The target is a Nocardioides protein containing an HNH endonuclease signature motif; the sequence shown may be just one domain of it.

Target sequence: MRVTKVIDLNQPVSVDRYEVGARMALRATLREPTCVFPWCSRPARQCDKDHCTPYAEGGGTCDHNLAPLCRRHHRLKTHTAWTYERLPLDIGWRWTDPHGMRYLRDHHGTRPLSMTTFPERPPLEAA

The binder is a 64-residue miniprotein that presents two helices and their connecting loop.

Starting binder sequence: SKEELLEAAESIIAEGLREIQDFAQKYLDDYSDEAYIKIKSLLMKMHYEFAKKLLEEVKEVINQ

Co-folded model of the target and the binder:
């Protein structure tokens, strides 16, 4: 039996730069096996590693701020008003679409969080 | 019952969101990112307007 590397995901990693290196990309893949966009199942190894809080807005290049997004959904998020955040205690991910609808993505899948009250939010094109 | 009607309407809305994702993945995946974003965003916008109207009408019926 051959052991080439041991990765301890309980020891957080952070770097003082924008670039996500191979070490942090691998750690993000091991933490989240698939793209975290609602209802997506593309493998994380095929995903970009996205800053949940953008680097230009002060988001660090660190384990808790990186998530796998497939290229398709990474570009969708970048070019629309979709936003997301990691929920505490590894519960999952809360997504907000351009209309203010919210979704929970966790290890069970994706579900909408509230449909009884629609938020007051202008359409993206009106912004 | 009133609760069953509202739950059924919410189920229709949730199913529609999943169907939009399935449609995009199955039929739009071979096209450009620009086409994918445009069509999926259009479907999401139309579905939001449908969902809002459906829930408004269902709540009006429930409150009669």

The site on the target includes an aromatic region around W39, W82 and Y103, a basic patch formed by R42, R72 and R75, and a stretch running from P112 to F118. All structures and binding outcomes here are computed, not measured. Each step makes one substitution in the binder and compares it with the baseline, the best design up to that point.

## Step 1: L17F

L17, in the binder's first helix, rests against target W39, Y103 and P112. What is the expected binding outcome of L17F?

Probably diminished binding. The phenylalanine keeps W39 and Y103 and reaches target F37, P38 and W82, but leaves P112. Elsewhere, binder Y36 and K45 lose target L76 and H99, respectively. The bulky ring may force the helices to sit differently.

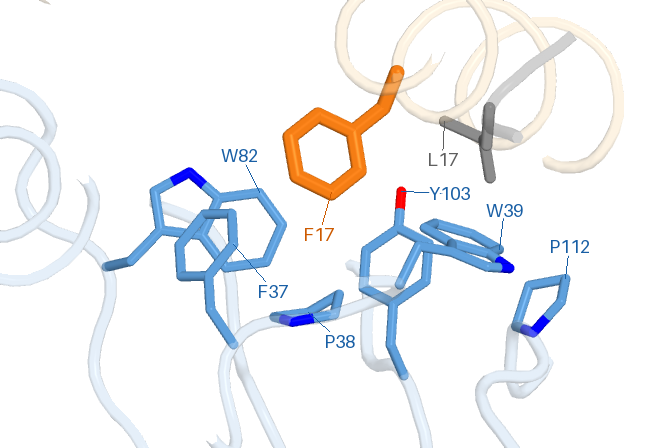
L17F with target F37, P38, W39, W82, Y103 and P112, showing the old side chain in gray, the new one in orange and target residues in blue. Each close-up shows one of several predicted models, with close polar atoms joined by dashes; the text follows the consensus of the predictions, so the two can differ.

## Step 2: A51M

A51, in the second helix, lies against target F118. Is this binder improved by A51M?

It appears not; predicted binding hardly changes. The methionine meets target M101 instead of F118, plausibly trading one hydrophobic contact for another of similar worth.

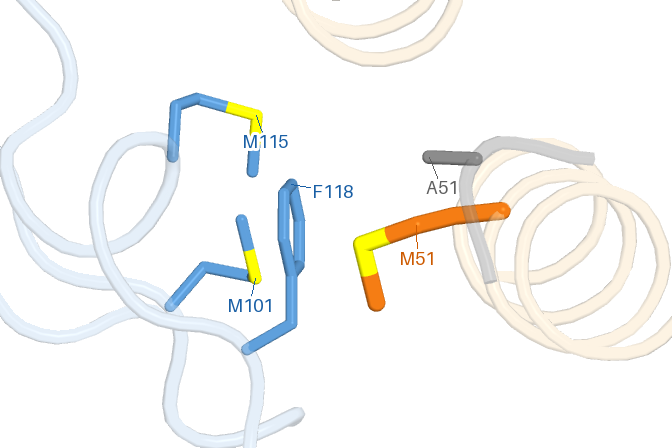
A51M beside target M101, M115 and F118.

## Step 3: D29M

D29, in the binder's loop, forms salt bridges with target R42 and R72. Would D29M likely compromise the binder's hold on the target?

Yes, the hold is predicted to weaken. Methionine only grazes the arginines, and binder Y36 loses target L76. Removing a negative charge that complements this basic patch is the likely cost.

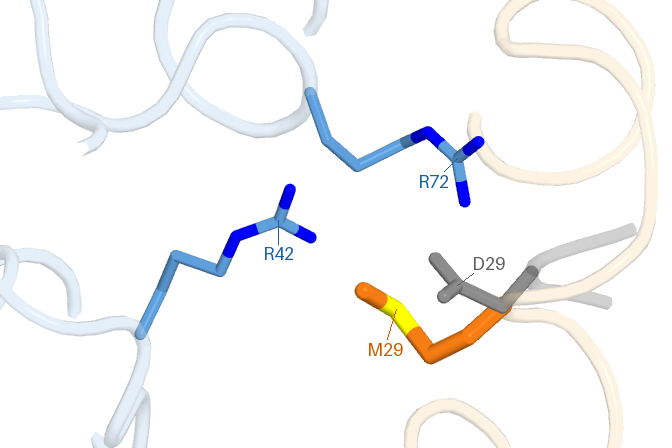
D29M with target R42 and R72.

## Step 4: Q21M

Q21, in the first helix, leans on target W39. What is the expected binding outcome of Q21M?

Probably weaker binding. Methionine retains W39 and adds target W82, while binder Y36 loses target L76. The contacts offer no clear explanation, though glutamine's polar tip may be missed.

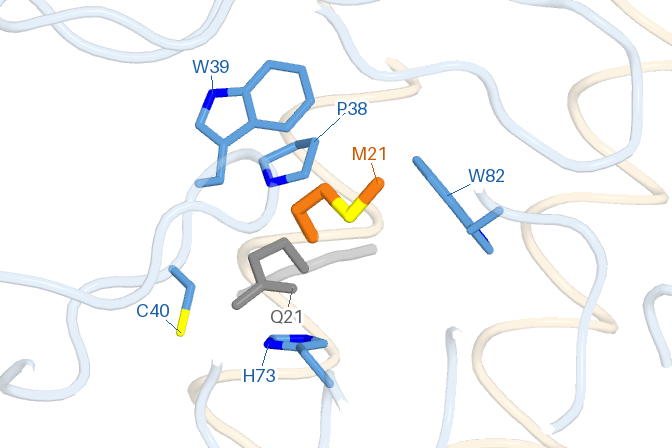
Q21M near target P38, W39, C40, H73 and W82.

## Step 5: L17M

Binder L17 still touches target W39, Y103 and P112. Is the binder improved by L17M?

It appears not; modelled binding stays about level. Methionine keeps W39 and Y103 but not P112. Flexible and close to leucine in size, it probably fits the same space without disturbing much.

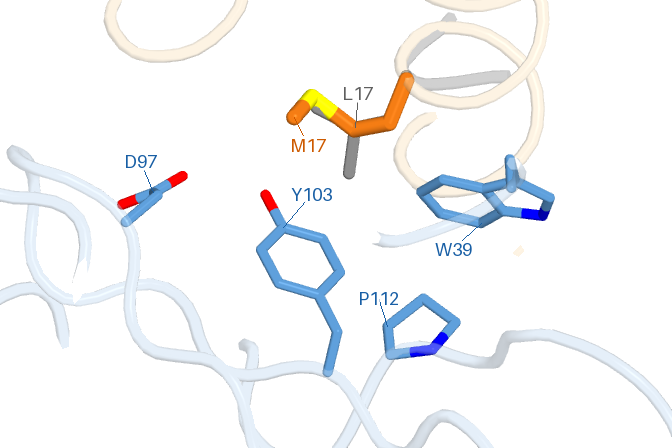
L17M among target W39, D97, Y103 and P112.

## Step 6: Q21K

Binder Q21 lies against target W39. Would Q21K likely compromise the hold?

Yes, a looser hold is expected. Lysine still touches W39, but binder Y36 and I37 lose target L76 and H79, respectively. A positive charge may be poorly suited to this largely aromatic spot near a basic patch.

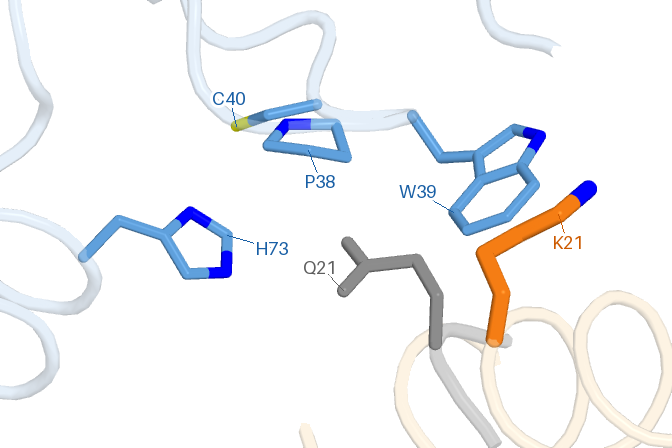
Q21K alongside target P38, W39, C40 and H73.

## Step 7: A51Q

Binder A51 offers its methyl group to target F118. What is the expected binding outcome of A51Q?

Probably diminished binding. The variant cannot be placed reliably on the target, so its contacts are unknown. Since methionine was tolerated, polarity is a more plausible problem than length.

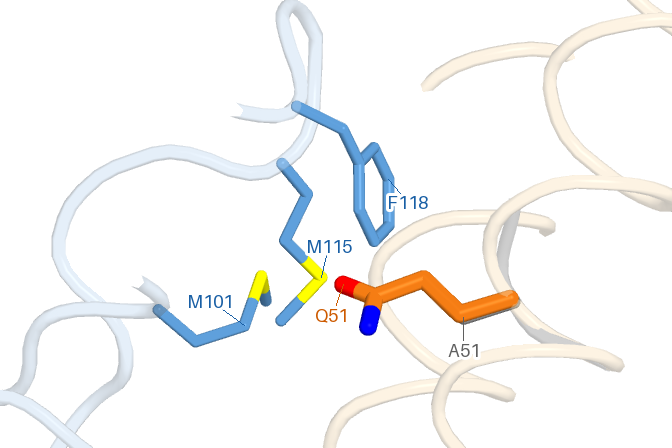
A51Q overlaid on the baseline's pose, with target M101, M115 and F118.

## Step 8: M44V

M44, in the second helix, sits against target W82. Is the binder improved by M44V?

It appears so; predicted binding strengthens. Valine keeps W82, binder Q21 gains a hydrogen bond to target H73, and binder K40 reaches target F37. The shorter side chain may let the helices settle closer. Binder Y36 loses target L76 here too, so that loss alone is unlikely to explain the earlier setbacks. M44V joins the baseline.

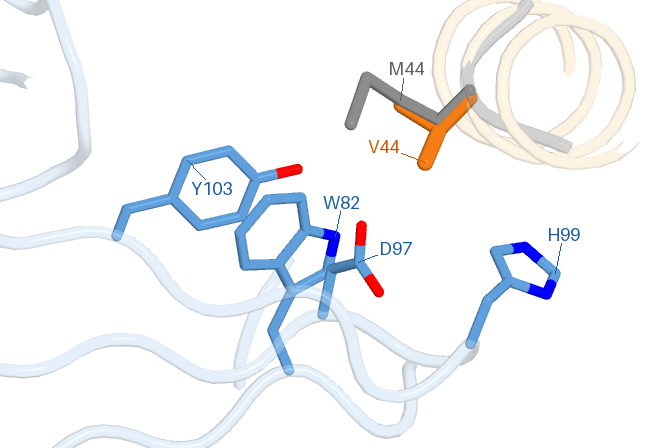
M44V with target W82, D97, H99 and Y103.

## Step 9: R18N

R18, in the first helix, lies along target W39. Would R18N likely compromise the hold?

Yes, the hold probably weakens. Asparagine still touches W39 and even hydrogen bonds to it, and binder E34 and I37 engage target R75, but binder K40 loses target F37. Arginine's long chain and flat, charged tip may suit the tryptophan ring better than a short amide does.

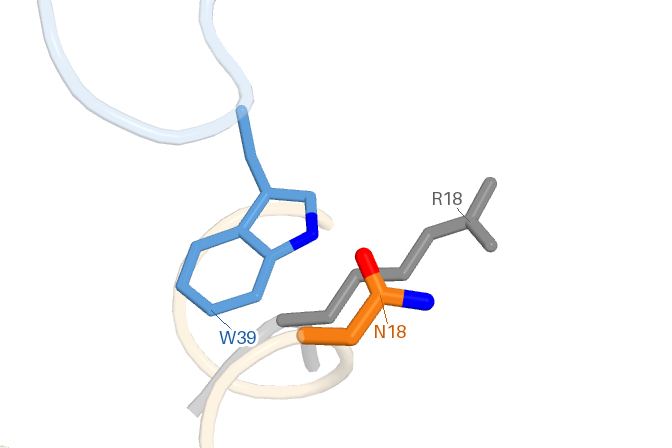
R18N next to target W39.

## Step 10: L17A

In the current baseline, binder L17 touches target W39 and Y103. What is the expected binding outcome of L17A?

Probably improved binding. Alanine keeps both partners, while binder V44 reaches target D97 and binder K59 reaches target T116. With phenylalanine worse and methionine neutral earlier, the pattern suggests a tight space where less bulk allows a closer approach. L17A is carried forward with M44V.

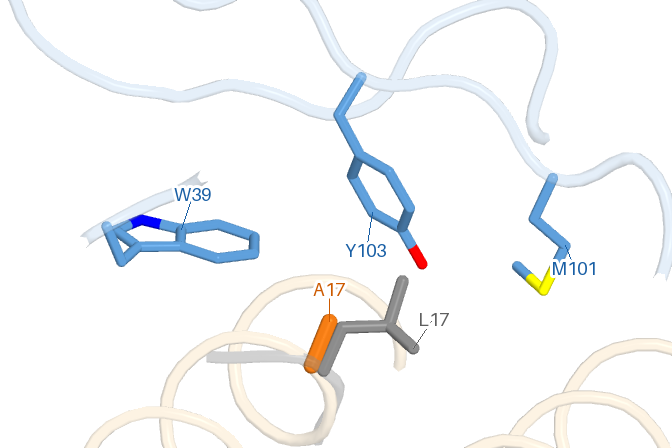
L17A near target W39, M101 and Y103.

## Step 11: Q21F

Binder Q21 now touches target W39 and hydrogen bonds to target H73. Is the binder improved by Q21F?

It appears not; the prediction is much the same. The ring nestles among target F37, P38, W39, W82 and Y103, but the hydrogen bonds from binder positions 21 and 40 to H73 disappear. Aromatic contact seems to offset the lost polar interactions without exceeding them.

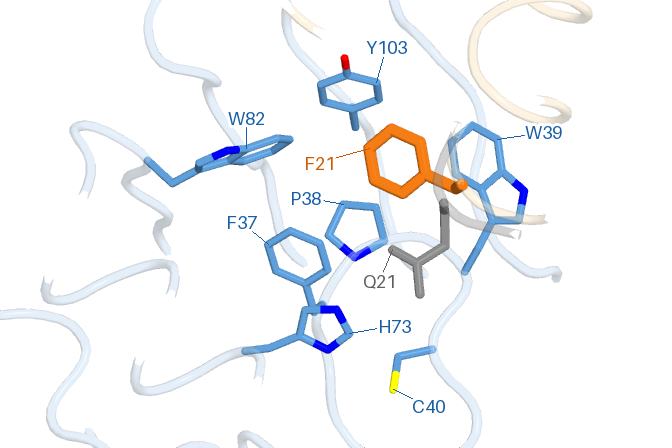
Q21F among target F37, P38, W39, C40, H73, W82 and Y103.

## Step 12: K40L

K40, in the second helix, touches target F37 and L76 and hydrogen bonds to target H73. Would K40L likely compromise the hold?

Unlikely; the hold would probably tighten. Leucine keeps only L76, but the first helix shifts its contacts: binder E10 hydrogen bonds to target S114, Q21 meets target F37, and Q25 hydrogen bonds to the backbone of target P38. Binder A17 leaves W39 and Y103, and D29 loses a backbone hydrogen bond to target R72. Leucine may help by removing a positive charge from a hydrophobic spot near the target's arginines. The baseline becomes L17A/K40L/M44V.

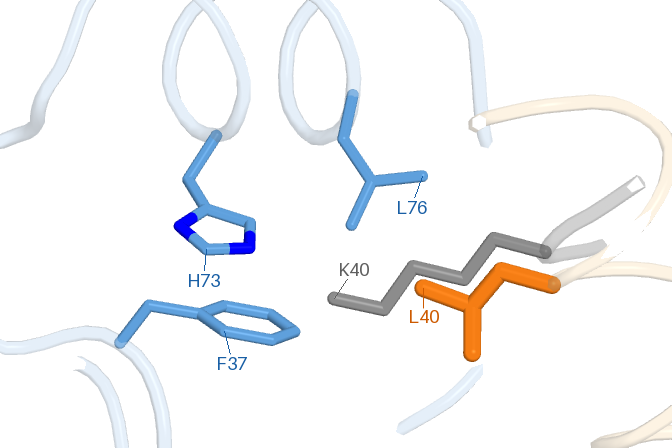
K40L with target F37, H73 and L76.

## Step 13: Y31E

Y31, in the binder's loop, hydrogen bonds to target R72 through its backbone. What is the expected binding outcome of Y31E?

Probably unchanged binding. Glutamate preserves that bond, and binder D33 adds contact with R72. Because the backbone supplies the interaction, the side chain probably matters little.

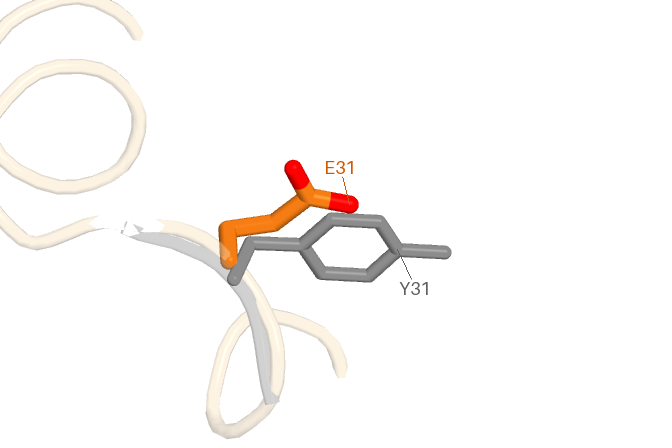
Y31E, with no target residue close enough to be drawn.

## Step 14: Q21F

With L40 in place, binder Q21 touches target F37 and W39. Is this baseline improved by Q21F?

It appears not; computed binding is again similar. The ring finds the same partners as before. Binder L40 trades target L76 for F37, and binder Q25 loses target H73. Gains in the aromatic region seem to be balanced by losses nearby.

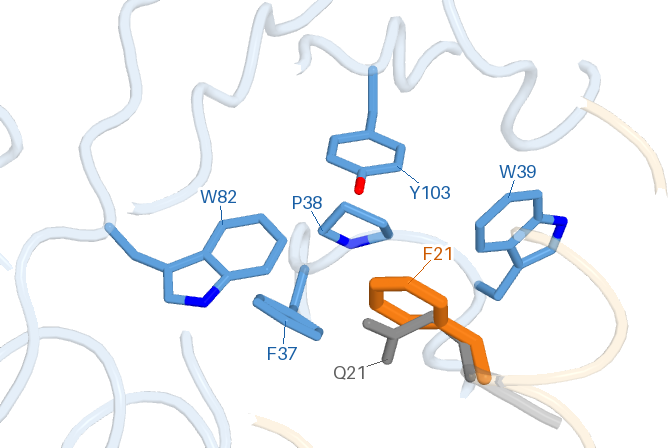
Q21F with target F37, P38, W39, W82 and Y103.

## Step 15: Q25N

Q25, in the first helix, touches target C40 and H73 and hydrogen bonds to the backbone of target P38. Would Q25N likely compromise the hold?

Unlikely; the hold probably stays the same. Asparagine gives up those contacts but hydrogen bonds to the backbone of target W39, which binder A17 also touches again. Either amide apparently can find a backbone partner on this target loop.

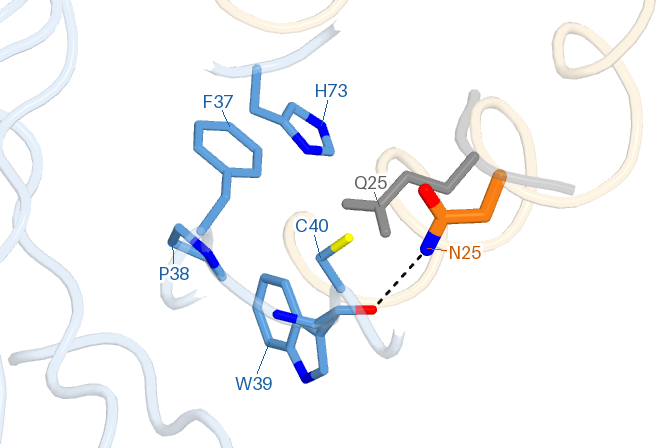
Q25N beside target F37, P38, W39, C40 and H73.

## Step 16: Q21S

Binder Q21 spans target F37 and W39. What is the expected binding outcome of Q21S?

Probably reduced binding. Serine reaches only W39, and binder L40 loses target L76. Serine may be too short to fill the space, although the methionine and lysine results show that length alone is not enough.

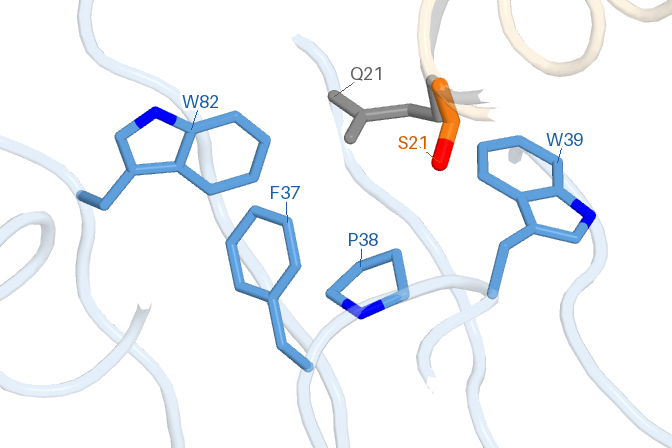
Q21S near target F37, P38, W39 and W82.

## Step 17: E10K

E10, in the first helix, rests against target S114 and hydrogen bonds to it and to target T116. Is the binder improved by E10K?

It appears not; predicted binding worsens. Lysine makes no lasting contact, and binder Y48 and A51 both lose target M115. Lysine cannot accept hydrogen bonds as glutamate does, which probably frees this stretch of the target.

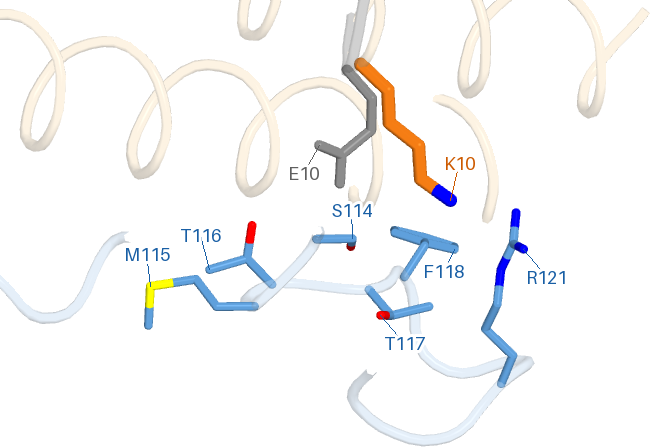
E10K with target S114, M115, T116, T117, F118 and R121.

## Step 18: K59E

K59, late in the second helix, only brushes target T116. Would K59E likely compromise the hold?

Unlikely; the modelled hold is about the same. Glutamate finds no persistent partner, and the position seems too peripheral for its charge to matter.

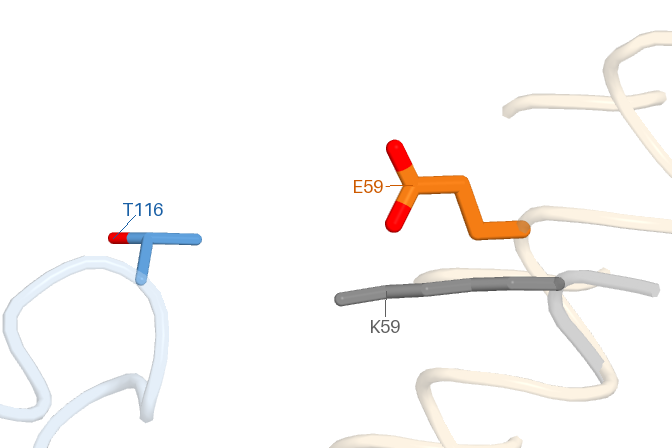
K59E near target T116.

## The resulting design

The best design carries L17A/K40L/M44V. Its predicted binding is far better than that of the starting binder, and its interface is modelled with confidence.

Final binder sequence: SKEELLEAAESIIAEGAREIQDFAQKYLDDYSDEAYIKILSLLVKMHYEFAKKLLEEVKEVINQ

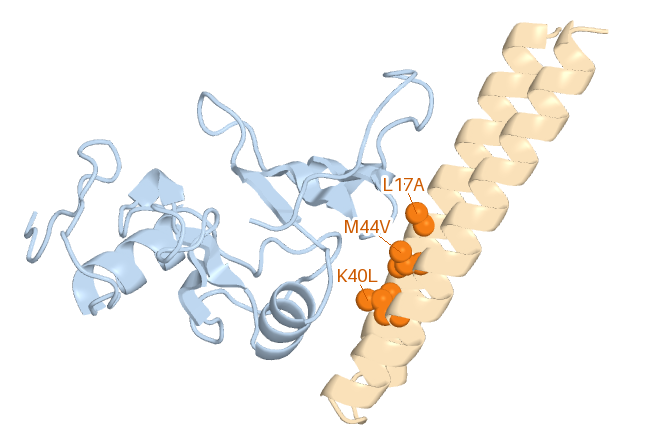
The whole final complex, with the target in pale blue, the binder in pale orange and the side chains that differ from the start as orange spheres.

## What this target wants

The predictions favor compact, nonpolar side chains at the center of the binder's face: alanine at 17, ending up against target P112, leucine at 40 against L76, and valine at 44 against W82 and D97. Around target W39, they favor arginine at binder position 18 and glutamine or phenylalanine at 21, with either glutamine or asparagine at 25 to hydrogen bond to the target backbone.

Acidic residues appear to secure both ends, with binder D29 at the basic patch and E10 at target S114 and T116. Binder D33 also pairs with target arginines, and Y36 and Y48 contact target H73 and M115, respectively, though these were never substituted. Binder position 51 tolerates alanine or methionine, while 31 and 59 seem permissive.

The predictions argue against a bulky ring at 17, asparagine at 18, methionine, lysine or serine at 21, glutamine at 51, and loss of the acid at 10 or 29. They favor a close overall fit more than extra contacts from any single side chain.